# Side-chain substitutions in a minibinder designed against FliE

The target is the flagellar hook-basal body complex protein FliE, from the Terrabacteria group.

Target sequence: MRIDAAALTSLEPVGPQPAKQNSSTSFGDLLANALGETNRLVHRADDLATRFAAGEPLDVHQVTIAMQEASTALALTLQVRNKLVEAYQEIMRITM

Starting binder sequence: SKSEAFLKKMKAFVKEALPDEEIDATTKEGLDQVLDKLTARKLEKKAAAKGISPDDLSFGDKVEKANEAVLQFYNFIMKALAQ

Here is the predicted structure of the unmutated complex.
Amino acid sequence: MRIDAAALTSLEPVGPQPAKQNSSTSFGDLLANALGETNRLVHRADDLATRFAAGEPLDVHQVTIAMQEASTALALTLQVRNKLVEAYQEIMRITM
Amino acid sequence: SKSEAFLKKMKAFVKEALPDEEIDATTKEGLDQVLDKLTARKLEKKAAAKGISPDDLSFGDKVEKANEAVLQFYNFIMKALAQ
């Protein structure tokens, strides 16, 4: 019996879903969008932190919020990575 | 068995993507190594395009390439299970 692709699509991120959760959107698309959003938030936090350190008169609250958003997004994507690893191990355990 | 076929595909994927590495992809530690080394190759490629060392890439670049490695591995799993 083959391991069904649906078993791996149960590996959903813990946290916010991409805004484009329509009935035609695959889990692969949702995953790619979530990782892309994490990338955007981390790059924004990097940019703001660098500009702040260079002495630009940025609103500290904006910098703090950006860093917190990036941290939250990164934590959620690390959970996705861990769940993917766990799903792989389950596949290997069943096959062993 | 089908489990042996999946493992064979995984070993082929690792061999193709990481040809000089000897990694036991049947363990969590081995899979973490696969993802880490895929990330490292992507960082080397980006750094070379920028003319800098991979260590000099921003934190955002490093996260981005780690996420690309995760997606690459997910796509492999889905393709292998569909066969």

Every structure described here, and every gain, loss or lack of change, is a computational estimate rather than a measurement.

1. The mutant combining Lys28→Phe and Phe73→Leu is predicted to be harmful. In the binder's second helix, Phe28 rests against target Val85 and Gln89, just as the lysine did. In the third helix, Leu73 keeps the contact with target Leu84 but no longer reaches Tyr88. Lost aromatic packing is a plausible cause, although the substitutions are not tested separately. The starting design remains the parent sequence.

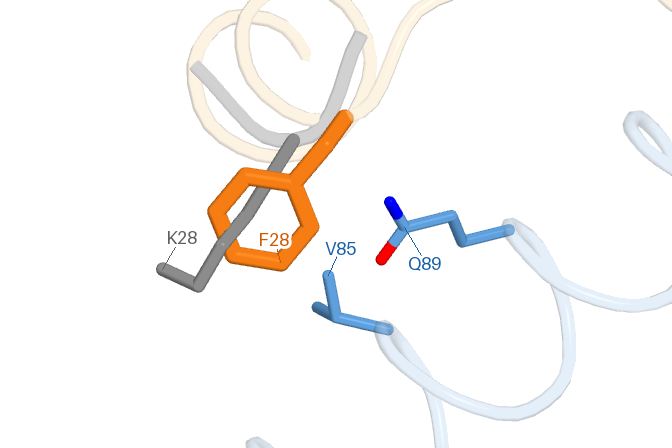
Lys28→Phe beside target Val85 and Gln89, with the old side chain in gray, the new one in orange and target residues in blue. Only one of the repeated predictions is pictured each time, with dashes for its possible hydrogen bonds; the discussion ignores those that don't recur across predictions.

2. Ile77→Val with Ala82→Ile is predicted to be harmless, but brings no gain. The shorter valine in the third helix stays on target Tyr88 and loses Leu84, while binder position 82, in the terminal loop, makes no lasting contact in either form. A little trimming at position 77 appears tolerable. Neither substitution is retained.

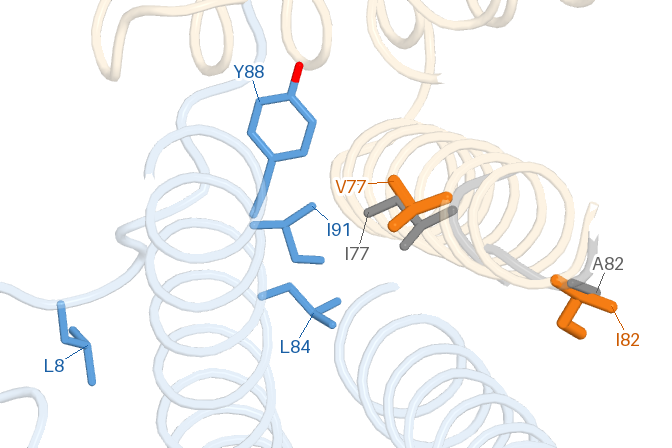
Ile77→Val and Ala82→Ile, shown with target Leu84, Tyr88 and Ile91.

3. A harmful effect is predicted for Lys2→Arg with Leu31→Lys, and the parent sequence stands. Binder position 2 stays clear of the target. In the second helix, Leu31 lies against target Val85 and Tyr88, whereas the lysine shifts to Tyr88 and Met92. Binder Tyr74 gains a hydrogen bond to the backbone of target Gly28, but binder Asp32 loses its salt bridge to Arg81, and Phe73 leaves Leu84. A long, charged side chain probably suits this largely nonpolar patch poorly.

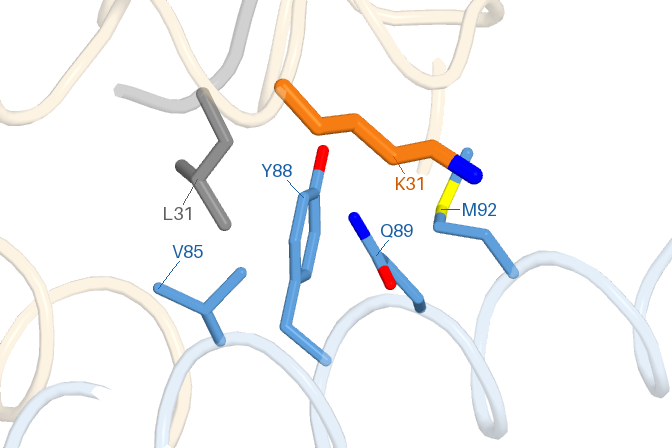
Leu31→Lys with target Val85, Tyr88, Gln89 and Met92.

4. Glu68→Asp and Val70→Ile, both in the third helix, are together predicted to be helpful. Neither acid at binder position 68 has a persistent partner on the target. Ile70 preserves the valine's packing against target Arg81 and also reaches target Leu35. The added methyl group may fill spare room between the target's helices, though a contribution from Asp68 cannot be excluded. This mutant becomes the parent sequence.

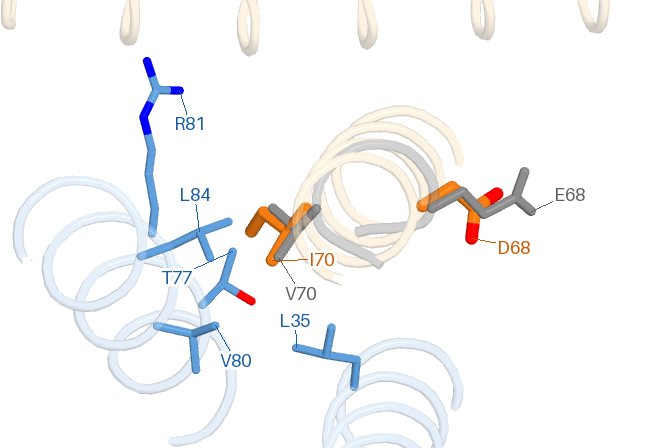
Val70→Ile and Glu68→Asp, with target Leu35, Thr77, Val80, Arg81 and Leu84.

5. Pairing Lys28→Gln with Leu35→Arg in the second helix is predicted to be harmful. Gln28 replaces the lysine's glancing contacts with a hydrogen bond to target Gln89. Arg35 packs against target Arg81, as the leucine did, but brings like charges together. The salt bridges from binder Asp32 and Asp36 to Arg81 disappear, as does the contact of binder Leu31 with Val85. Repulsion likely outweighs the new hydrogen bond, and the mutant is discarded.

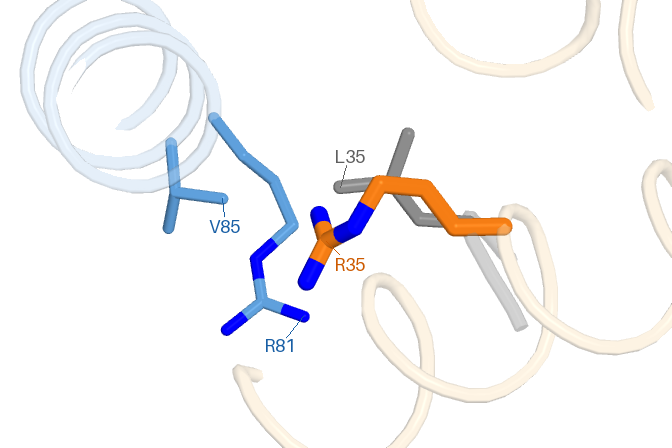
Leu35→Arg near target Arg81 and Val85.

6. The combination of Gly60→Leu and Phe73→Val is predicted to be very harmful and is not kept. Near the start of the third helix, the glycine backbone hydrogen-bonds to target Asp46. Leucine instead packs against Val42, His43 and Asp46, and the backbone bonds to Asp46 from binder positions 59 and 60 are lost. Val73 only grazes target Leu84 and misses Tyr88, although binder Asp32 gains contact with Val85. Crowding at one site and a gap at the other could each contribute.

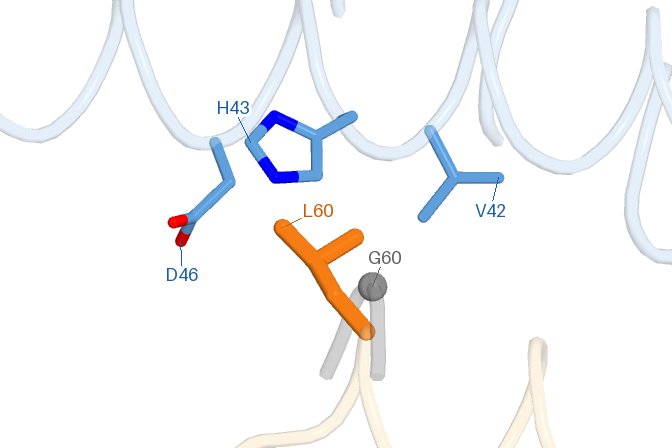
Gly60→Leu with target Val42, His43 and Asp46.

7. For Leu35→Glu with Glu64→Val, the prediction is strongly harmful. Glu35 forms a salt bridge with target Arg81, but binder Asp36 loses its own, so the new acid may merely displace an existing partner. In the third helix, Val64 touches target Asn39 and His43 but cannot make the glutamate's hydrogen bond to His43. Binder Phe59 also loses its contact with Val42 and its backbone bond to Asp46, suggesting that this end of the helix loosens. The parent sequence is unchanged.

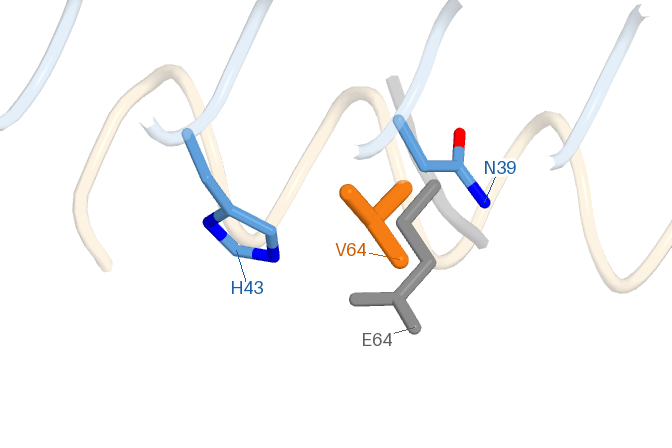
Glu64→Val beside target Asn39 and His43.

8. Ala66→Leu with Met78→Glu is predicted to be helpful. Neither original residue, both in the third helix, engages the target consistently. Leu66 now packs against target Thr77, while Glu78 just brushes target Gly28. The extra nonpolar contact is the likelier source of the gain, which comes even though binder Val63 leaves Leu74 and Phe59 loses its backbone bond to Asp46. Both substitutions enter the parent sequence.

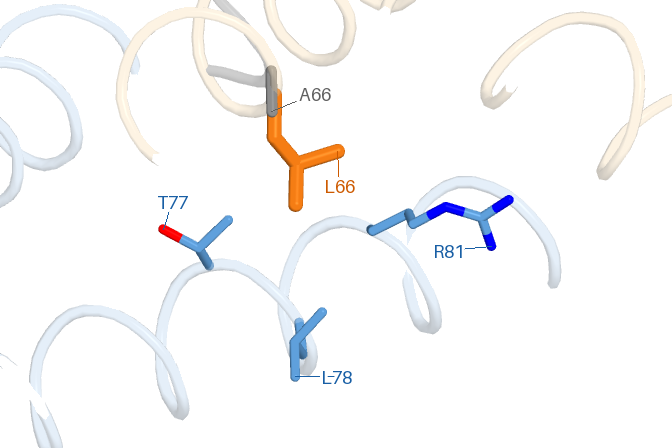
Ala66→Leu with target Thr77, Leu78 and Arg81.

9. Together, Leu35→Phe and Leu66→Ile are predicted to be neutral. Phe35 extends the leucine's contact with target Arg81 to include Val85, and Ile66 stays on Thr77. Binder Ile70 and Leu71 pick up target Val80 and Leu35, respectively, while binder Glu64 loses its hydrogen bond to His43. Both positions seem to accept another hydrophobic side chain, but the parent sequence keeps its leucines.

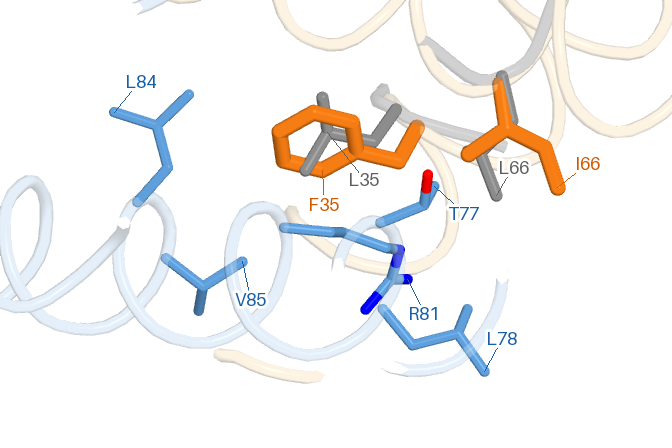
Leu35→Phe and Leu66→Ile among target Thr77, Leu78, Arg81, Leu84 and Val85.

10. The mutant carrying Leu71→Glu and Phe73→His is predicted to be harmful and is set aside. In the third helix, Leu71 covers target Leu31 and Ala32, whereas the glutamate moves to target Leu35. His73 retains only faint contact with target Leu84 and Tyr88, and Leu84 exchanges binder Ile77 for Ile70 as a partner. Both substitutions put polar groups against hydrophobic surface, which probably costs water interactions without offering good replacements.

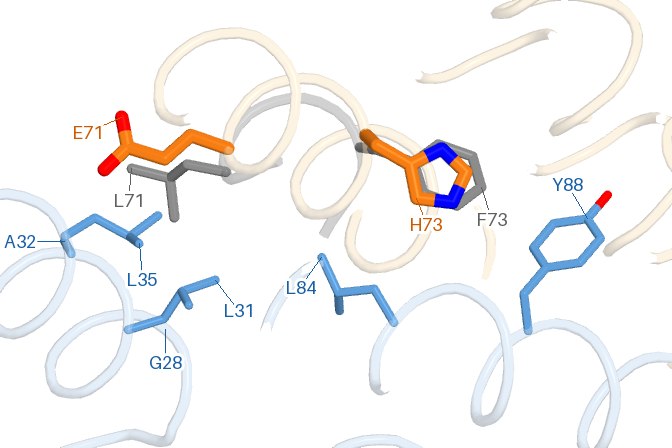
Leu71→Glu and Phe73→His with target Leu31, Ala32, Leu35, Leu84 and Tyr88.

11. Little change is predicted from Met10→Glu with Ala25→Gln. In the first helix, Glu10 lies against target Tyr88 as the methionine did. In the following loop, Ala25 hydrogen-bonds to Tyr88 through its backbone, and the glutamine also bonds to that residue. With these interactions preserved, the polar replacements appear harmless, but they are not carried forward.

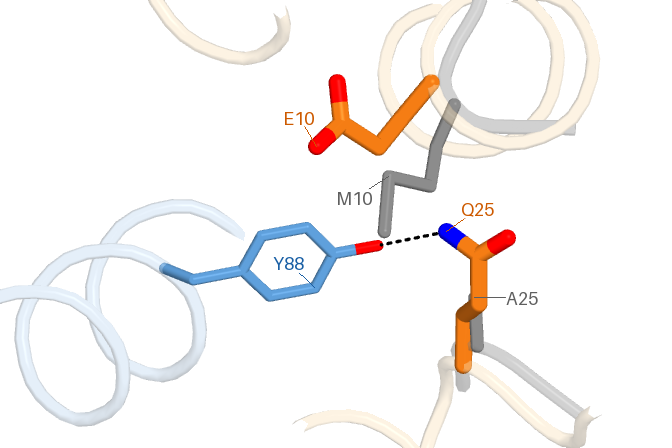
Ala25→Gln and Met10→Glu around target Tyr88.

12. Leu31→Phe with Leu66→Glu is predicted to be harmful, leaving the parent sequence in place. Phe31 adds target Leu84 to the leucine's partners, Val85 and Tyr88, but binder Phe73 loses both Leu84 and Tyr88, as though displaced by the new ring. Glu66 gives up the leucine's packing on target Thr77, and binder Asn67 stops packing there too. Binder Val63 regains Leu74, apparently without making up for these losses.

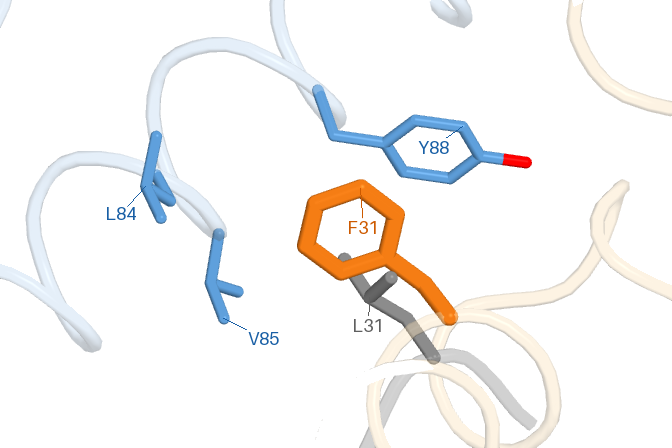
Leu31→Phe with target Leu84, Val85 and Tyr88.

13. The substitutions Met10→Val and Phe59→Glu are predicted to be harmless, with no benefit, and are not adopted. Val10 has only marginal contact with target Tyr88. At the start of the third helix, Glu59 abandons the phenylalanine's packing on target Val42 and Leu74 and merely skims Asp46. Binder Ile77 also loses Leu84. The contacts do not explain why so much lost packing matters so little.

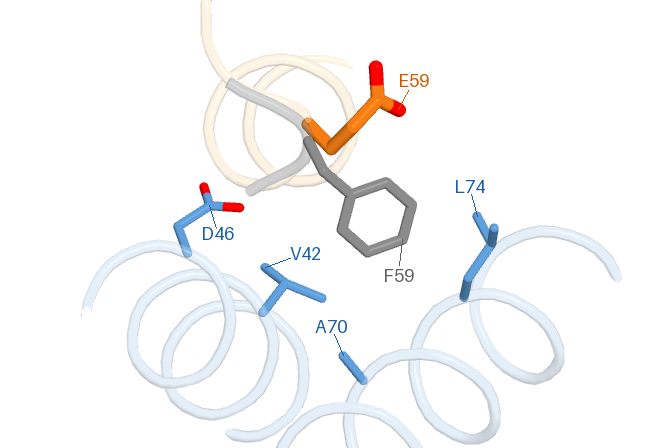
Phe59→Glu with target Val42, Asp46, Ala70 and Leu74.

14. A severely harmful effect is predicted for Leu71→Ala with Phe73→Arg. The mutant cannot be placed reliably on the target, so its contacts are unknown. In the parent sequence, which is retained, Leu71 packs against target Leu31 and Ala32, and Phe73 against Leu84 and Tyr88. Shrinking the first and charging the second presumably undermines the hydrophobic center of the interface.

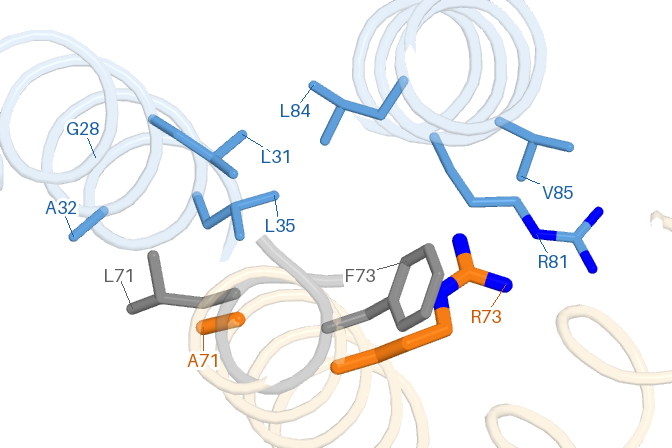
Phe73→Arg and Leu71→Ala, drawn with target Leu31, Ala32, Arg81 and Leu84.

15. Ser3→Phe combined with Leu66→His is predicted to be very harmful and is rejected. In the first helix, Ser3 touches target Thr95 and Met96 and shares a backbone hydrogen bond with Thr95, whereas the phenylalanine contacts Met92 instead. His66 trades packing on target Thr77 for a hydrogen bond to Arg81. Binder Asn67 loses its bond and packing with Thr77, and Ile77 leaves Leu84, though Val63 regains Leu74. As with Glu66, a polar residue may disturb the arrangement around Thr77, but Phe3 could share the blame.

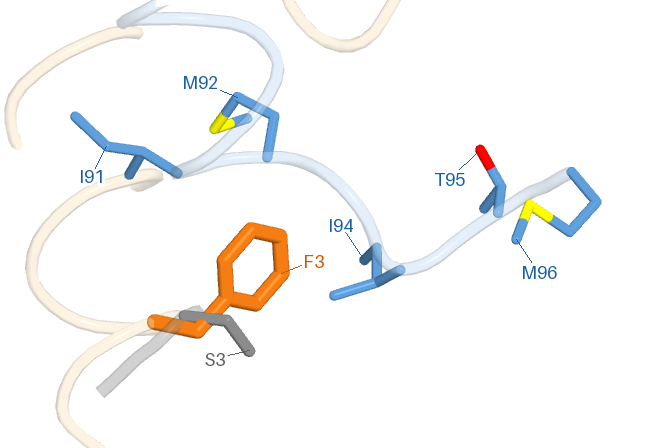
Ser3→Phe near target Met92, Thr95 and Met96.

16. Ser3→Arg with Leu31→Ala is predicted to be helpful, and the mutant becomes the parent sequence. Arg3 keeps target Met96 but loses Thr95, while Ala31 keeps Tyr88 but loses Val85. Elsewhere, binder Phe6 leaves Met92, binder Asn67 gains a hydrogen bond to Thr38, and Tyr74 gains one to the backbone of target Gly28. Since lysine and phenylalanine at binder position 31 both appear in poorer mutants, a small residue may let the helices settle more closely, although its effect is not separated from that of Arg3.

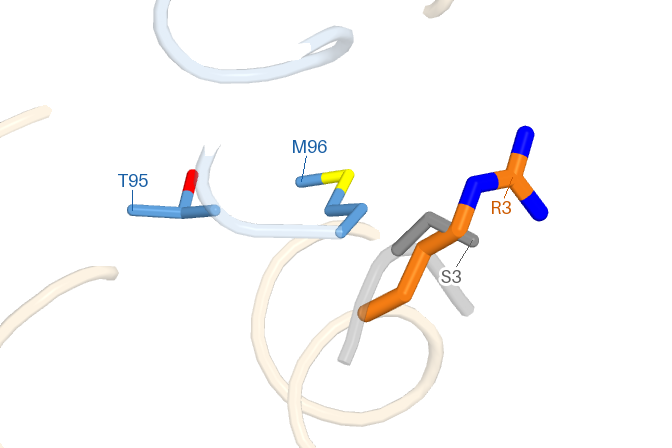
Ser3→Arg beside target Thr95 and Met96.

The best design overall is mutant 16, which carries Ser3→Arg, Leu31→Ala, Ala66→Leu, Glu68→Asp, Val70→Ile and Met78→Glu. It is predicted to be far better than the starting design, and its interface is modelled with confidence.

Final binder sequence: SKREAFLKKMKAFVKEALPDEEIDATTKEGADQVLDKLTARKLEKKAAAKGISPDDLSFGDKVEKLNDAILQFYNFIEKALAQ

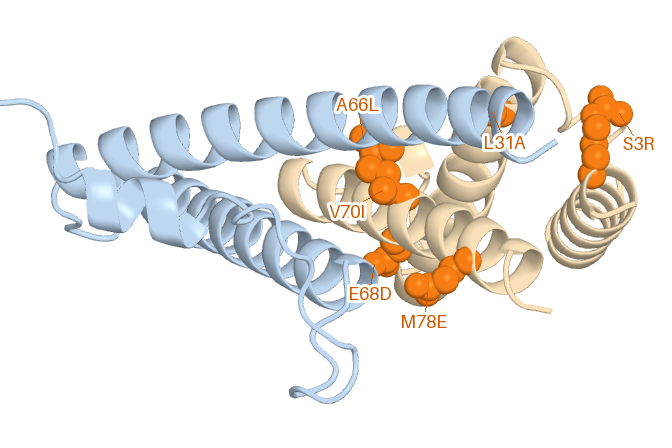
The final complex, with the target in pale blue, the binder in pale orange and side chains that differ from the start as orange spheres.

Because the substitutions come in pairs, preferences at single positions remain inferences. The predictions favor a hydrophobic face on the binder's third helix: Leu or Ile at position 66 against target Thr77, Ile70 against target Leu35 and Arg81, Leu71 against target Leu31 and Ala32, and Phe73 against target Leu84 and Tyr88. Every mutant that replaces Phe73 fares worse. Binder Tyr74, never varied, extends this face to target Phe27 and Gly28.

Around this core, the predictions favor keeping binder Asp32 and Asp36 paired with target Arg81, with Leu or Phe at binder position 35 and a small residue at 31. They also favor the polar contacts from binder Gly60 to target Asp46, from Glu64 to His43, and from Asn67 to Thr38, Asn39 and Thr77. Binder positions 10, 25, 59, 77 and 82 appear more forgiving. The changes to avoid, on these predictions, are either charge at binder position 35, polar side chains at 66, 71 or 73, bulk at 31 or 60, and the loss of a hydrogen-bonding side chain at 64.